The target was an archaeal DNA-binding protein.

Target sequence: MDISDITKDSESVSVSAHVVEVGEPRTINTKFGPRDVADAVIEDKTGRINLTLWQEKIDEVKNAKKVEIENAYVREWNNNLSLNFSKNSTLKCVNDGEDEKETTE

Starting nanobody, numbered sequentially along its chain: QVQLVESGGGLVQVGGSLRLSCVVSGSLFGVHAVGWYRQAPGKRREMVADISSLGTTDYAGSVKGRFTISRDNAKKTSYLQMNNVKPEDTGVYYCRLGNFGGYWGQGTQVTVSS

This is the structural model for those sequences.
Amino acid sequence: MDISDITKDSESVSVSAHVVEVGEPRTINTKFGPRDVADAVIEDKTGRINLTLWQEKIDEVKNAKKVEIENAYVREWNNNLSLNFSKNSTLKCVNDGEDEKETTE
Amino acid sequence: QVQLVESGGGLVQVGGSLRLSCVVSGSLFGVHAVGWYRQAPGKRREMVADISSLGTTDYAGSVKGRFTISRDNAKKTSYLQMNNVKPEDTGVYYCRLGNFGGYWGQGTQVTVSS
């Protein structure tokens, strides 16, 4: 689906998008102990959205040019939407190092 | 690296005005609300105002009608216009971006004197 179609009521979101930026990780206390979290911006032709990344996914997406996401859920924070992973979600990353040089600024 | 830098704090007389700025580096600004918080000595940090990426605002009751939050997405900057300030407005003002604890600036001191 297109990023512009995502609403707070979207139940399962699948998108293909470019990675614009991954913020610095921060550690927060959760009920499962300390966990690293970061925010990322992903983009398609229709818009941009935040993607919340936990633990190993931070570095996976940080090194990627594109992501393909299936079955993500939506969370609203201060009237802004974010995509989040559940155990049923999948993430596929496409890295620039597979076939192209990283020469763009 | 998300960096948030507050500025514009200082000494202001009761009933006066002051404008705070928060400059944010990076593209996360465009997809998150910006929040302003304050902390007085010995008190918890409290929400003052926030503004969504689309411009929807919300205010703490103690500042409604006196403070105005705004944002300039091209400059990646949020502003907090403080009018008719009161002694209880004294504190360190922080801007915040992001979810799950978020990214914070270092704060700017506002001191209201009579």
């Amino acid at each position: 689906m297109d990023i512009s179609d995502i609403t707070k009521d979207s139940e399962s979101v699948s998108v293909s998008a470019h990675v614009v930026e991954v913020g610095e990780p921060r550690t927060i206390n959760t009920k499962f102990g300390p966990r690293d979290v970061a925010d990322a911006v992903i983009e398609d032709k229709t818009g941009r959205i935040n993607l919340t990344l936990w633990q190993e996914k931070i570095d996976e997406v940080k090194n990627a040019k594109k992501v393909e996401i299936e079955n993500a859920y939506v969370r609203e924070w201060n009237n802004n939407l974010s995509l989040n992973f559940s155990k049923n979600s999948t993430l596929k990353c496409v890295n620039d190092g597979e076939d192209e040089k990283e020469t763009t600024e | 690296q998300v960096q948030l830098v507050e500025s514009g704090g200082g000494l202001v007389q009761v009933g006066g005005s002051l404008r705070l700025s928060c400059v944010v580096s990076g593209s996360l600004f465009g997809v998150h609300a910006v929040g302003w918080y304050r902390q007085a000595p010995g008190k918890r940090r409290e929400m003052v105002a926030d503004i969504s990426s689309l411009g929807t605002t919300d205010y703490a009751g103690s500042v409604k009608g006196r403070f105005t939050i705004s944002r300039d997405n091209a400059k990646k900057t949020s502003y907090l216009q403080m009018n008719n300030v009161k002694p209880e407005d004294t504190g360190v003002y922080y801007c915040r971006l992001g979810n799950f604890g978020g990214y914070w600036g270092q704060g700017t001191q506002v001191t209201v004197s009579s």

All structures and binding changes were computed by a model that scored predicted interfaces, and none was measured.

## Candidate 1: A33E

The CDR1 edit A33E was predicted to impair binding. Alanine had formed a backbone hydrogen bond to target N80, whereas glutamate touched and hydrogen-bonded to target N78. The new bond apparently did not repay the loss of the old one. The starting design remained the parent.

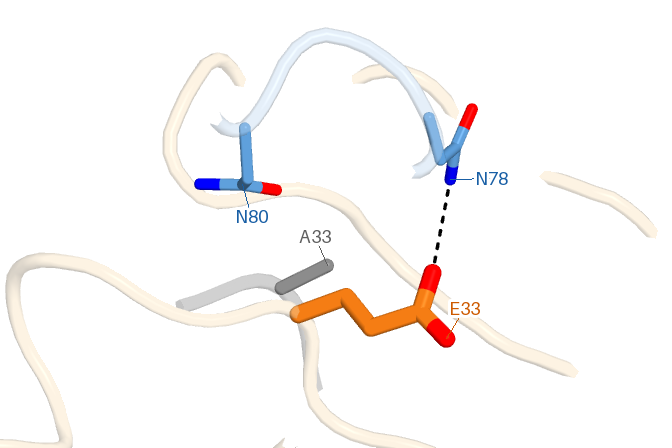
A33E beside target N78 and N80, with the old side chain gray, the new one orange and target residues blue. These views use one predicted model apiece and draw its polar contacts as dashes; only those that persist from model to model count as bonds in the text.

## Candidate 2: V31I+G98N+N99P

With V31I in CDR1 and G98N+N99P in CDR3, the nanobody was far less likely to bind, by the model. It could not be placed reliably and was discarded. V31 had rested against target V41, R48, I49 and N50, while N99 had made a backbone hydrogen bond to target R26. Proline lacks an amide hydrogen and constrains a loop, but no single edit could be blamed.

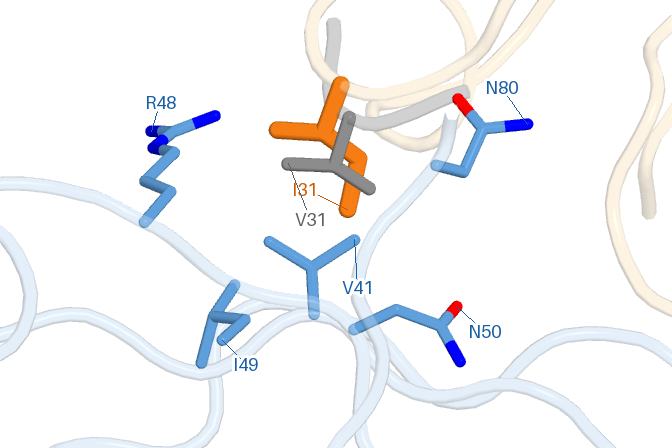
V31I with target V41, R48, I49, N50 and N80.

## Candidate 3: L54K

L54K, in CDR2, scored above the parent and was carried forward. Neither residue made lasting contact with the target, so the contacts did not explain the gain. Lysine may simply have suited an exposed position better than leucine.

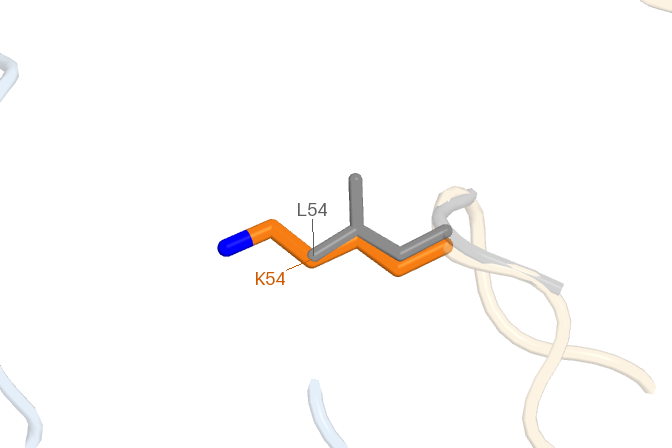
L54K, with no target residue near enough to draw.

## Candidate 4: S53E

The neighboring edit S53E was computed to be unfavorable and was dropped. Serine had hydrogen-bonded to target N80 through both backbone and side chain. Glutamate kept only a side-chain bond, and binder Y103 lost contact with target G23. The longer side chain probably could not satisfy both bonds at once.

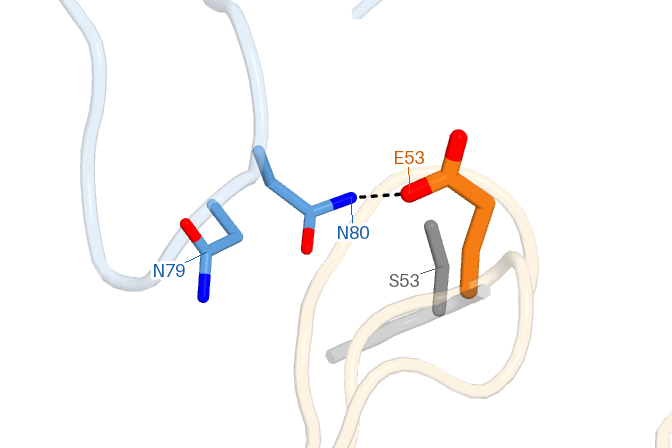
S53E near target N79 and N80.

## Candidate 5: F100L

F100L, in CDR3, was expected to give a stronger binder and became the parent. Phenylalanine had touched target I28, V37, T52, W54, R75 and W77. Leucine retained I28, W54 and W77, along with the backbone hydrogen bond to target R26, while binder L28 gained a backbone bond to target E21. Despite touching less, the smaller hydrophobic side chain may have let the loops settle more comfortably.

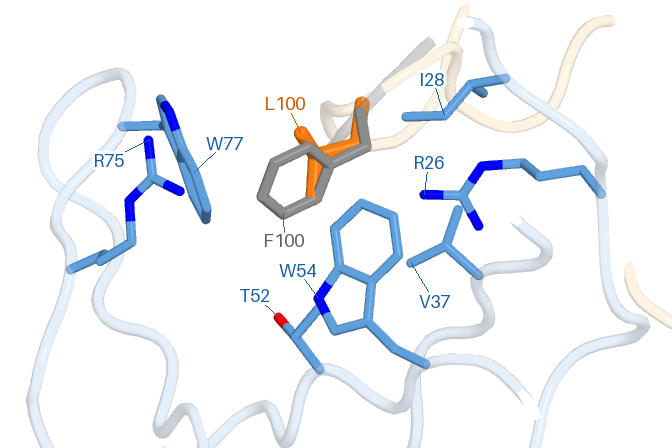
F100L among target R26, I28, V37, T52, W54, R75 and W77.

## Candidate 6: L28Y+A33N

The CDR1 pair L28Y+A33N scored far below the parent and was rejected. Tyrosine left the leucine's site on target D39, A40 and V41 for V20 and R48. Asparagine exchanged the backbone hydrogen bond to target N80 for a bond to the backbone of target W77. The nanobody moved, and new hydrogen bonds elsewhere apparently failed to compensate. The two edits' effects could not be separated.

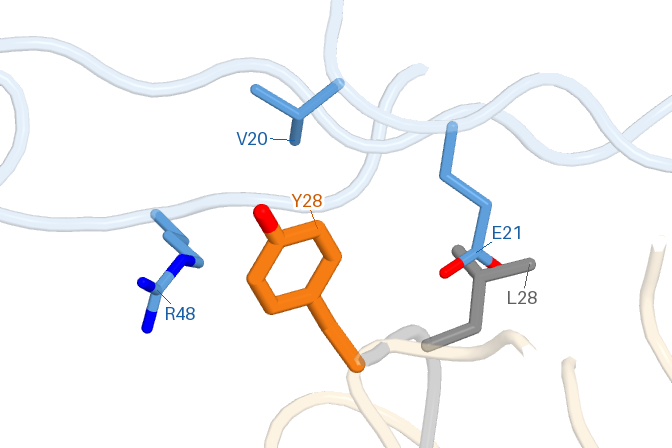
L28Y near target V20, E21 and R48, with the old binder overlaid on the new pose.

## Candidate 7: S53G

S53G was predicted to impair binding severely, so serine stayed. Glycine preserved the backbone hydrogen bond to target N80 but had no hydroxyl for the second. Binder L28 also lost its bond to target E21, and binder L100 its contact with target I28. Together with S53E, this suggested that both of serine's bonds mattered, although glycine's flexibility may have added to the cost.

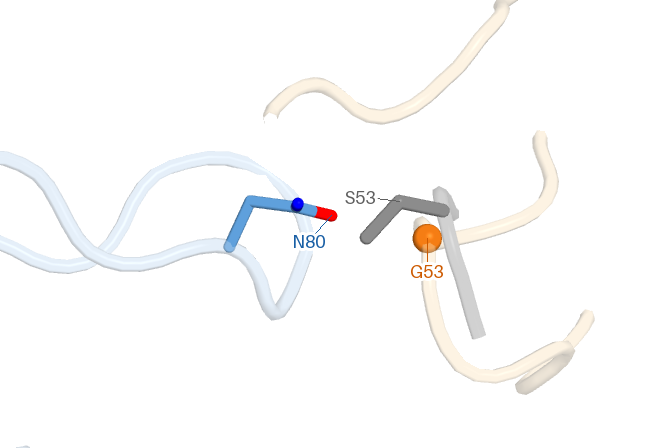
S53G beside target N80.

## Candidate 8: H32N

H32N, in CDR1, scored about level with the parent and was not adopted. Asparagine maintained histidine's hydrogen bond to target N50 but no longer lay against that residue or target D39. Binder L28 lost its bond to target E21. The polar link to N50 seemed more important than the ring.

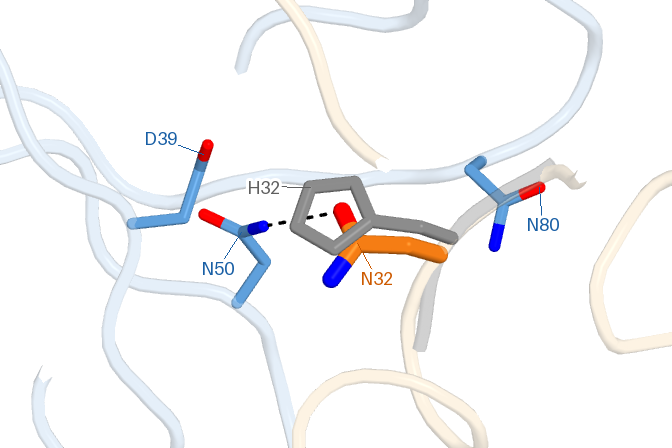
H32N with target D39, N50 and N80.

## Candidate 9: L100K

The model rated L100K much less likely to bind, and leucine was retained. Lysine kept the backbone bond to target R26 and contact with target W54, but lost I28 and W77. It also brought a positive charge close to target R75. Repulsion and poorer hydrophobic packing probably both contributed.

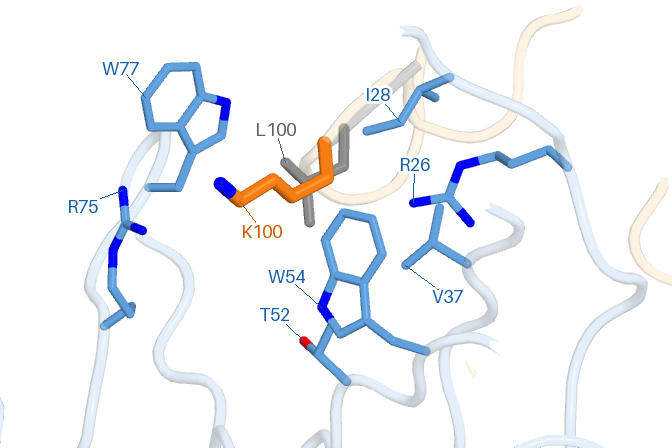
L100K among target R26, I28, V37, T52, W54, R75 and W77.

## Candidate 10: T56H

The CDR2 edit T56H left predicted binding essentially unchanged, and the parent stood. Threonine had only grazed target N79, whereas histidine lay against it. Fuller contact with this polar loop residue evidently offered little by itself.

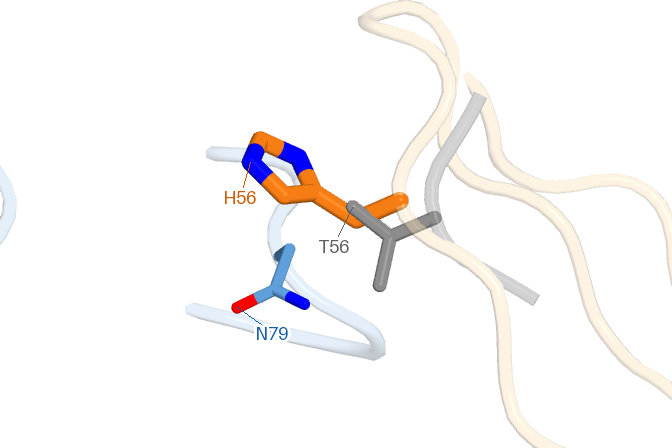
T56H beside target N79.

## Candidate 11: S52Y+L100T+G102S

Combining S52Y in CDR2 with L100T+G102S in CDR3 was computed to be highly unfavorable. The candidate had no dependable binding orientation and was abandoned. Tyrosine may have crowded target N79, threonine offered less hydrophobic surface to target I28, W54 and W77, and serine added bulk near target R26. Any of these could have been responsible.

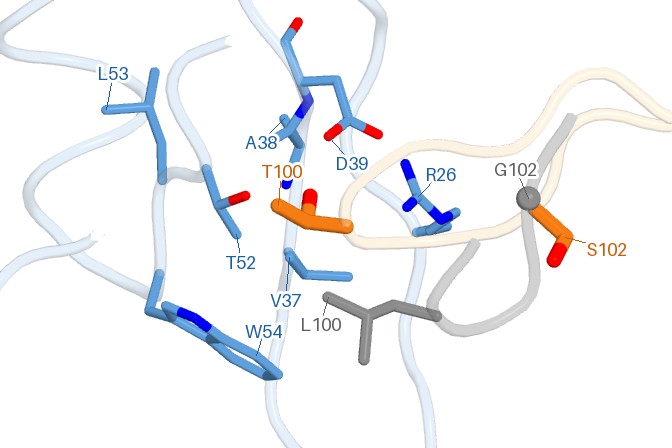
L100T+G102S overlaid on the earlier design's pose, near target R26, V37, D39, T52 and W54.

## Candidate 12: T56L

T56L was computed to be roughly neutral and was set aside. Like histidine, leucine made fuller contact with target N79 than threonine had. The position thus appeared tolerant of quite different side chains.

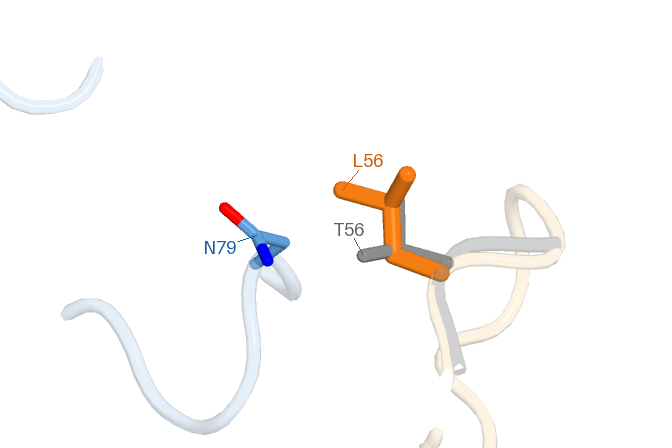
T56L beside target N79.

## Candidate 13: S27Y+D50N+G101K

S27Y+D50N+G101K, one edit in each CDR, was expected to make a much weaker binder and was not kept. The model found no convincing placement. S27 had touched target E21 and bonded to it through its backbone, binder D50 had skimmed target N78, and G101 had brushed target R26 and I28. Crowding by tyrosine or repulsion between lysine and R26 was plausible, but neither was isolated.

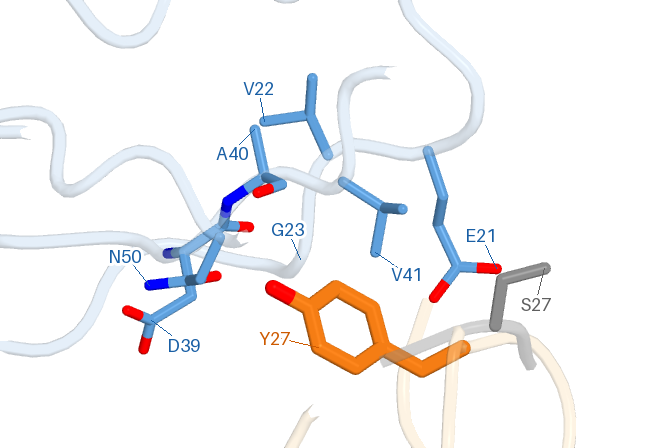
S27Y overlaid on the earlier design's pose, near target E21, V22, G23, D39, A40 and V41.

## Candidate 14: H32N+T56H

H32N+T56H was predicted to improve binding, and both edits entered the parent. N32 preserved the hydrogen bond to target N50, and H56 now hydrogen-bonded to target N79 as well as touching it. Binder L100 gained contact with target V37, although binder L28 lost its bond to target E21. Each edit had been about neutral alone, so the pair may have permitted a small adjustment that neither achieved separately.

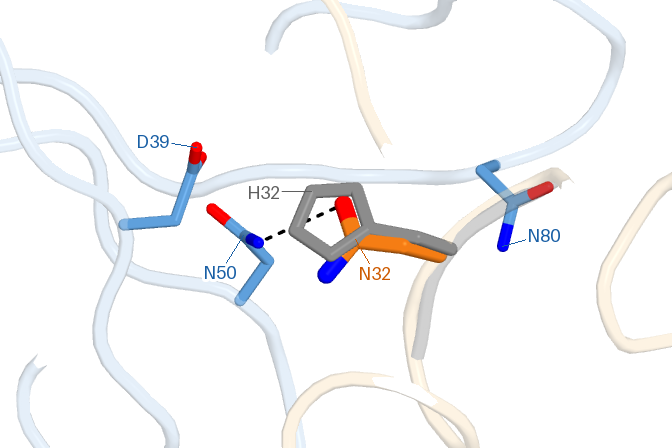
H32N with target D39, N50 and N80.

## Candidate 15: S52T

S52T, in CDR2, scored well below the parent, a large loss that left serine in place. Threonine still touched target N79, but binder H56 lost its packing there and binder L100 lost target V37. The added methyl group may have disturbed a tight fit, with effects reaching into CDR3.

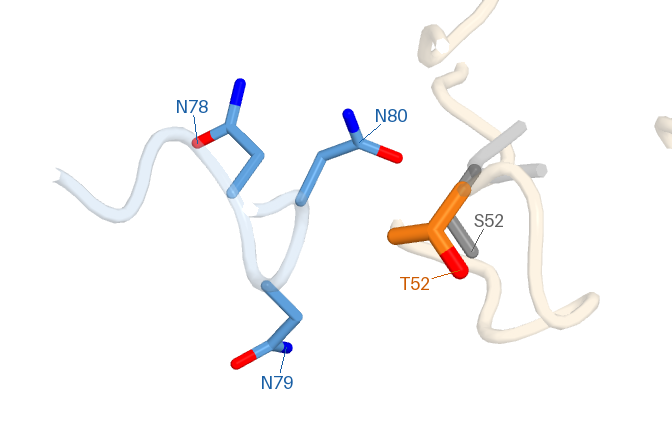
S52T near target N78, N79 and N80.

## Candidate 16: D50G+Y103L

A much weaker binder was expected from D50G+Y103L, in CDR2 and CDR3, and it went no further. Y103 had lain against target G23, E24, R26 and D39, hydrogen-bonding to R26 and the backbones of E24 and D39. Leucine kept only contact with E24. Glycine gave up a marginal contact with target N78, and binder L100 lost target V37. Losing the tyrosine's network was the likelier cause, though it was not tested alone.

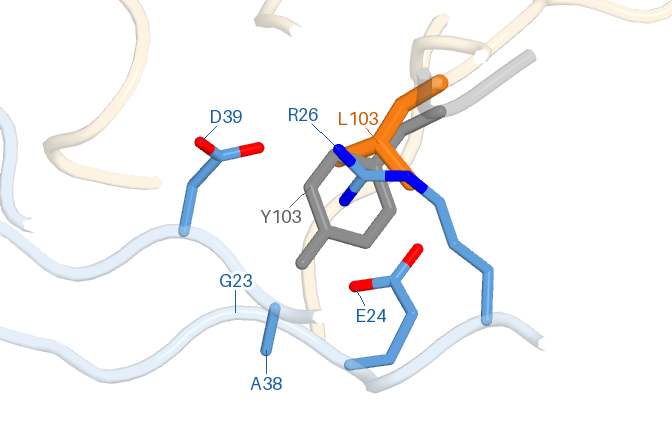
Y103L with target G23, E24, R26, A38 and D39.

## Candidate 17: G26H+A33W+D58E

With G26H+A33W in CDR1 and D58E in CDR2, the nanobody was more likely to bind, by the model, and all three were carried forward. H26 rested against target E21, which glycine had hardly reached. W33 spread across target W77, N78 and N80 while preserving the backbone bond to N80 that glutamate and asparagine had lost. Position 58 made no persistent contact before or after.

Binder S27 gained a hydrogen bond to target E21 and binder V2 packed against target E24, while binder V31 lost target V41. The broad tryptophan ring plausibly suited the target loop, but the credit belonged to the edits as a group.

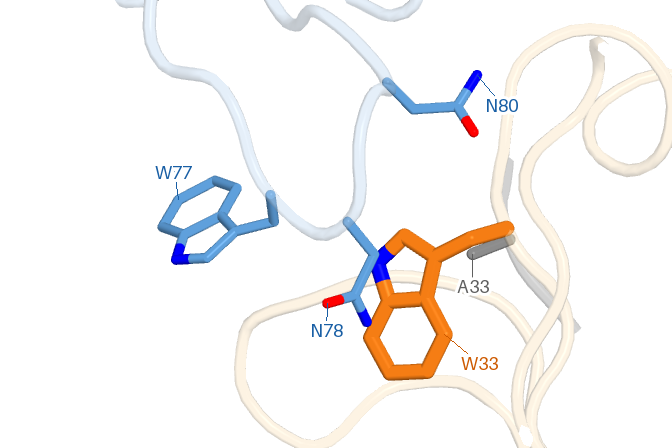
A33W with target W77, N78 and N80.

## Candidate 18: V31T

The CDR1 edit V31T was computed to be strongly unfavorable and was rejected. Valine had nestled against target R48, I49 and N50, with a backbone hydrogen bond to target N80, but the variant could not be positioned reliably. Threonine has nearly the same shape, so putting a hydroxyl in place of a packed methyl group was the probable cause.

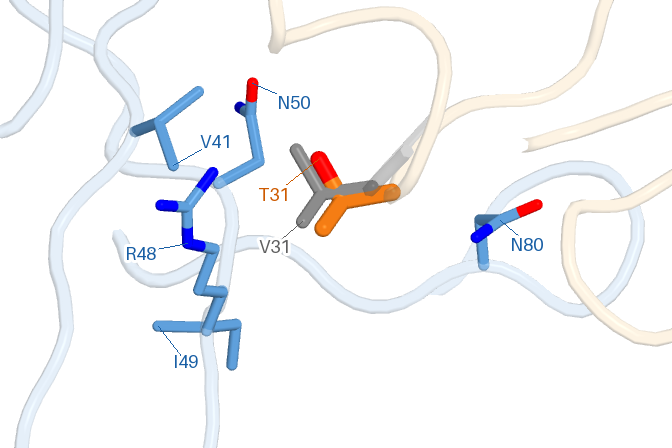
V31T overlaid on the earlier design's pose, near target V41, R48, I49, N50 and N80.

## The final design

Candidate 17 was the best overall. It carried G26H+H32N+A33W+L54K+T56H+D58E+F100L and scored far above the starting nanobody, with a confidently predicted interface.

Final sequence: QVQLVESGGGLVQVGGSLRLSCVVSHSLFGVNWVGWYRQAPGKRREMVADISSKGHTEYAGSVKGRFTISRDNAKKTSYLQMNNVKPEDTGVYYCRLGNLGGYWGQGTQVTVSS

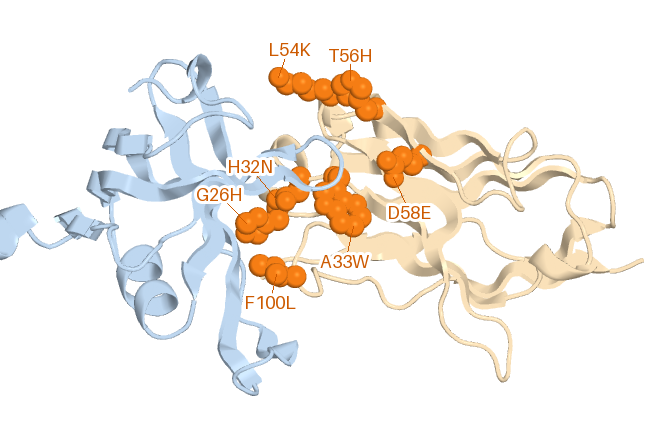
The final complex, with the target pale blue, the binder pale orange and side chains differing from the start shown as orange spheres.

The predictions favored hydrophobic side chains of moderate size against the target's strands: valine at binder position 31 against R48, I49 and N50, and leucine at 100 against I28, V37 and W54. Binder L28 lay against target D39, A40 and V41, and Y103 supplied a ring and hydrogen bonds around target E24, R26 and D39, although neither was varied alone.

Along the target loop from W77 to N80, the model preferred serines at binder positions 52 and 53 and intact backbone bonds to N80 from 33 and 53. N32 with H56 was favorable as a pair, and H26, W33 and E58 as a group. Lysine was preferred to leucine at 54, away from the contact surface. The changes to avoid, by these predictions, were a hydroxyl at 31, glutamate at 33, branching at 52, loss of either N80 bond at 53, and a positive charge at 100 beside target R75.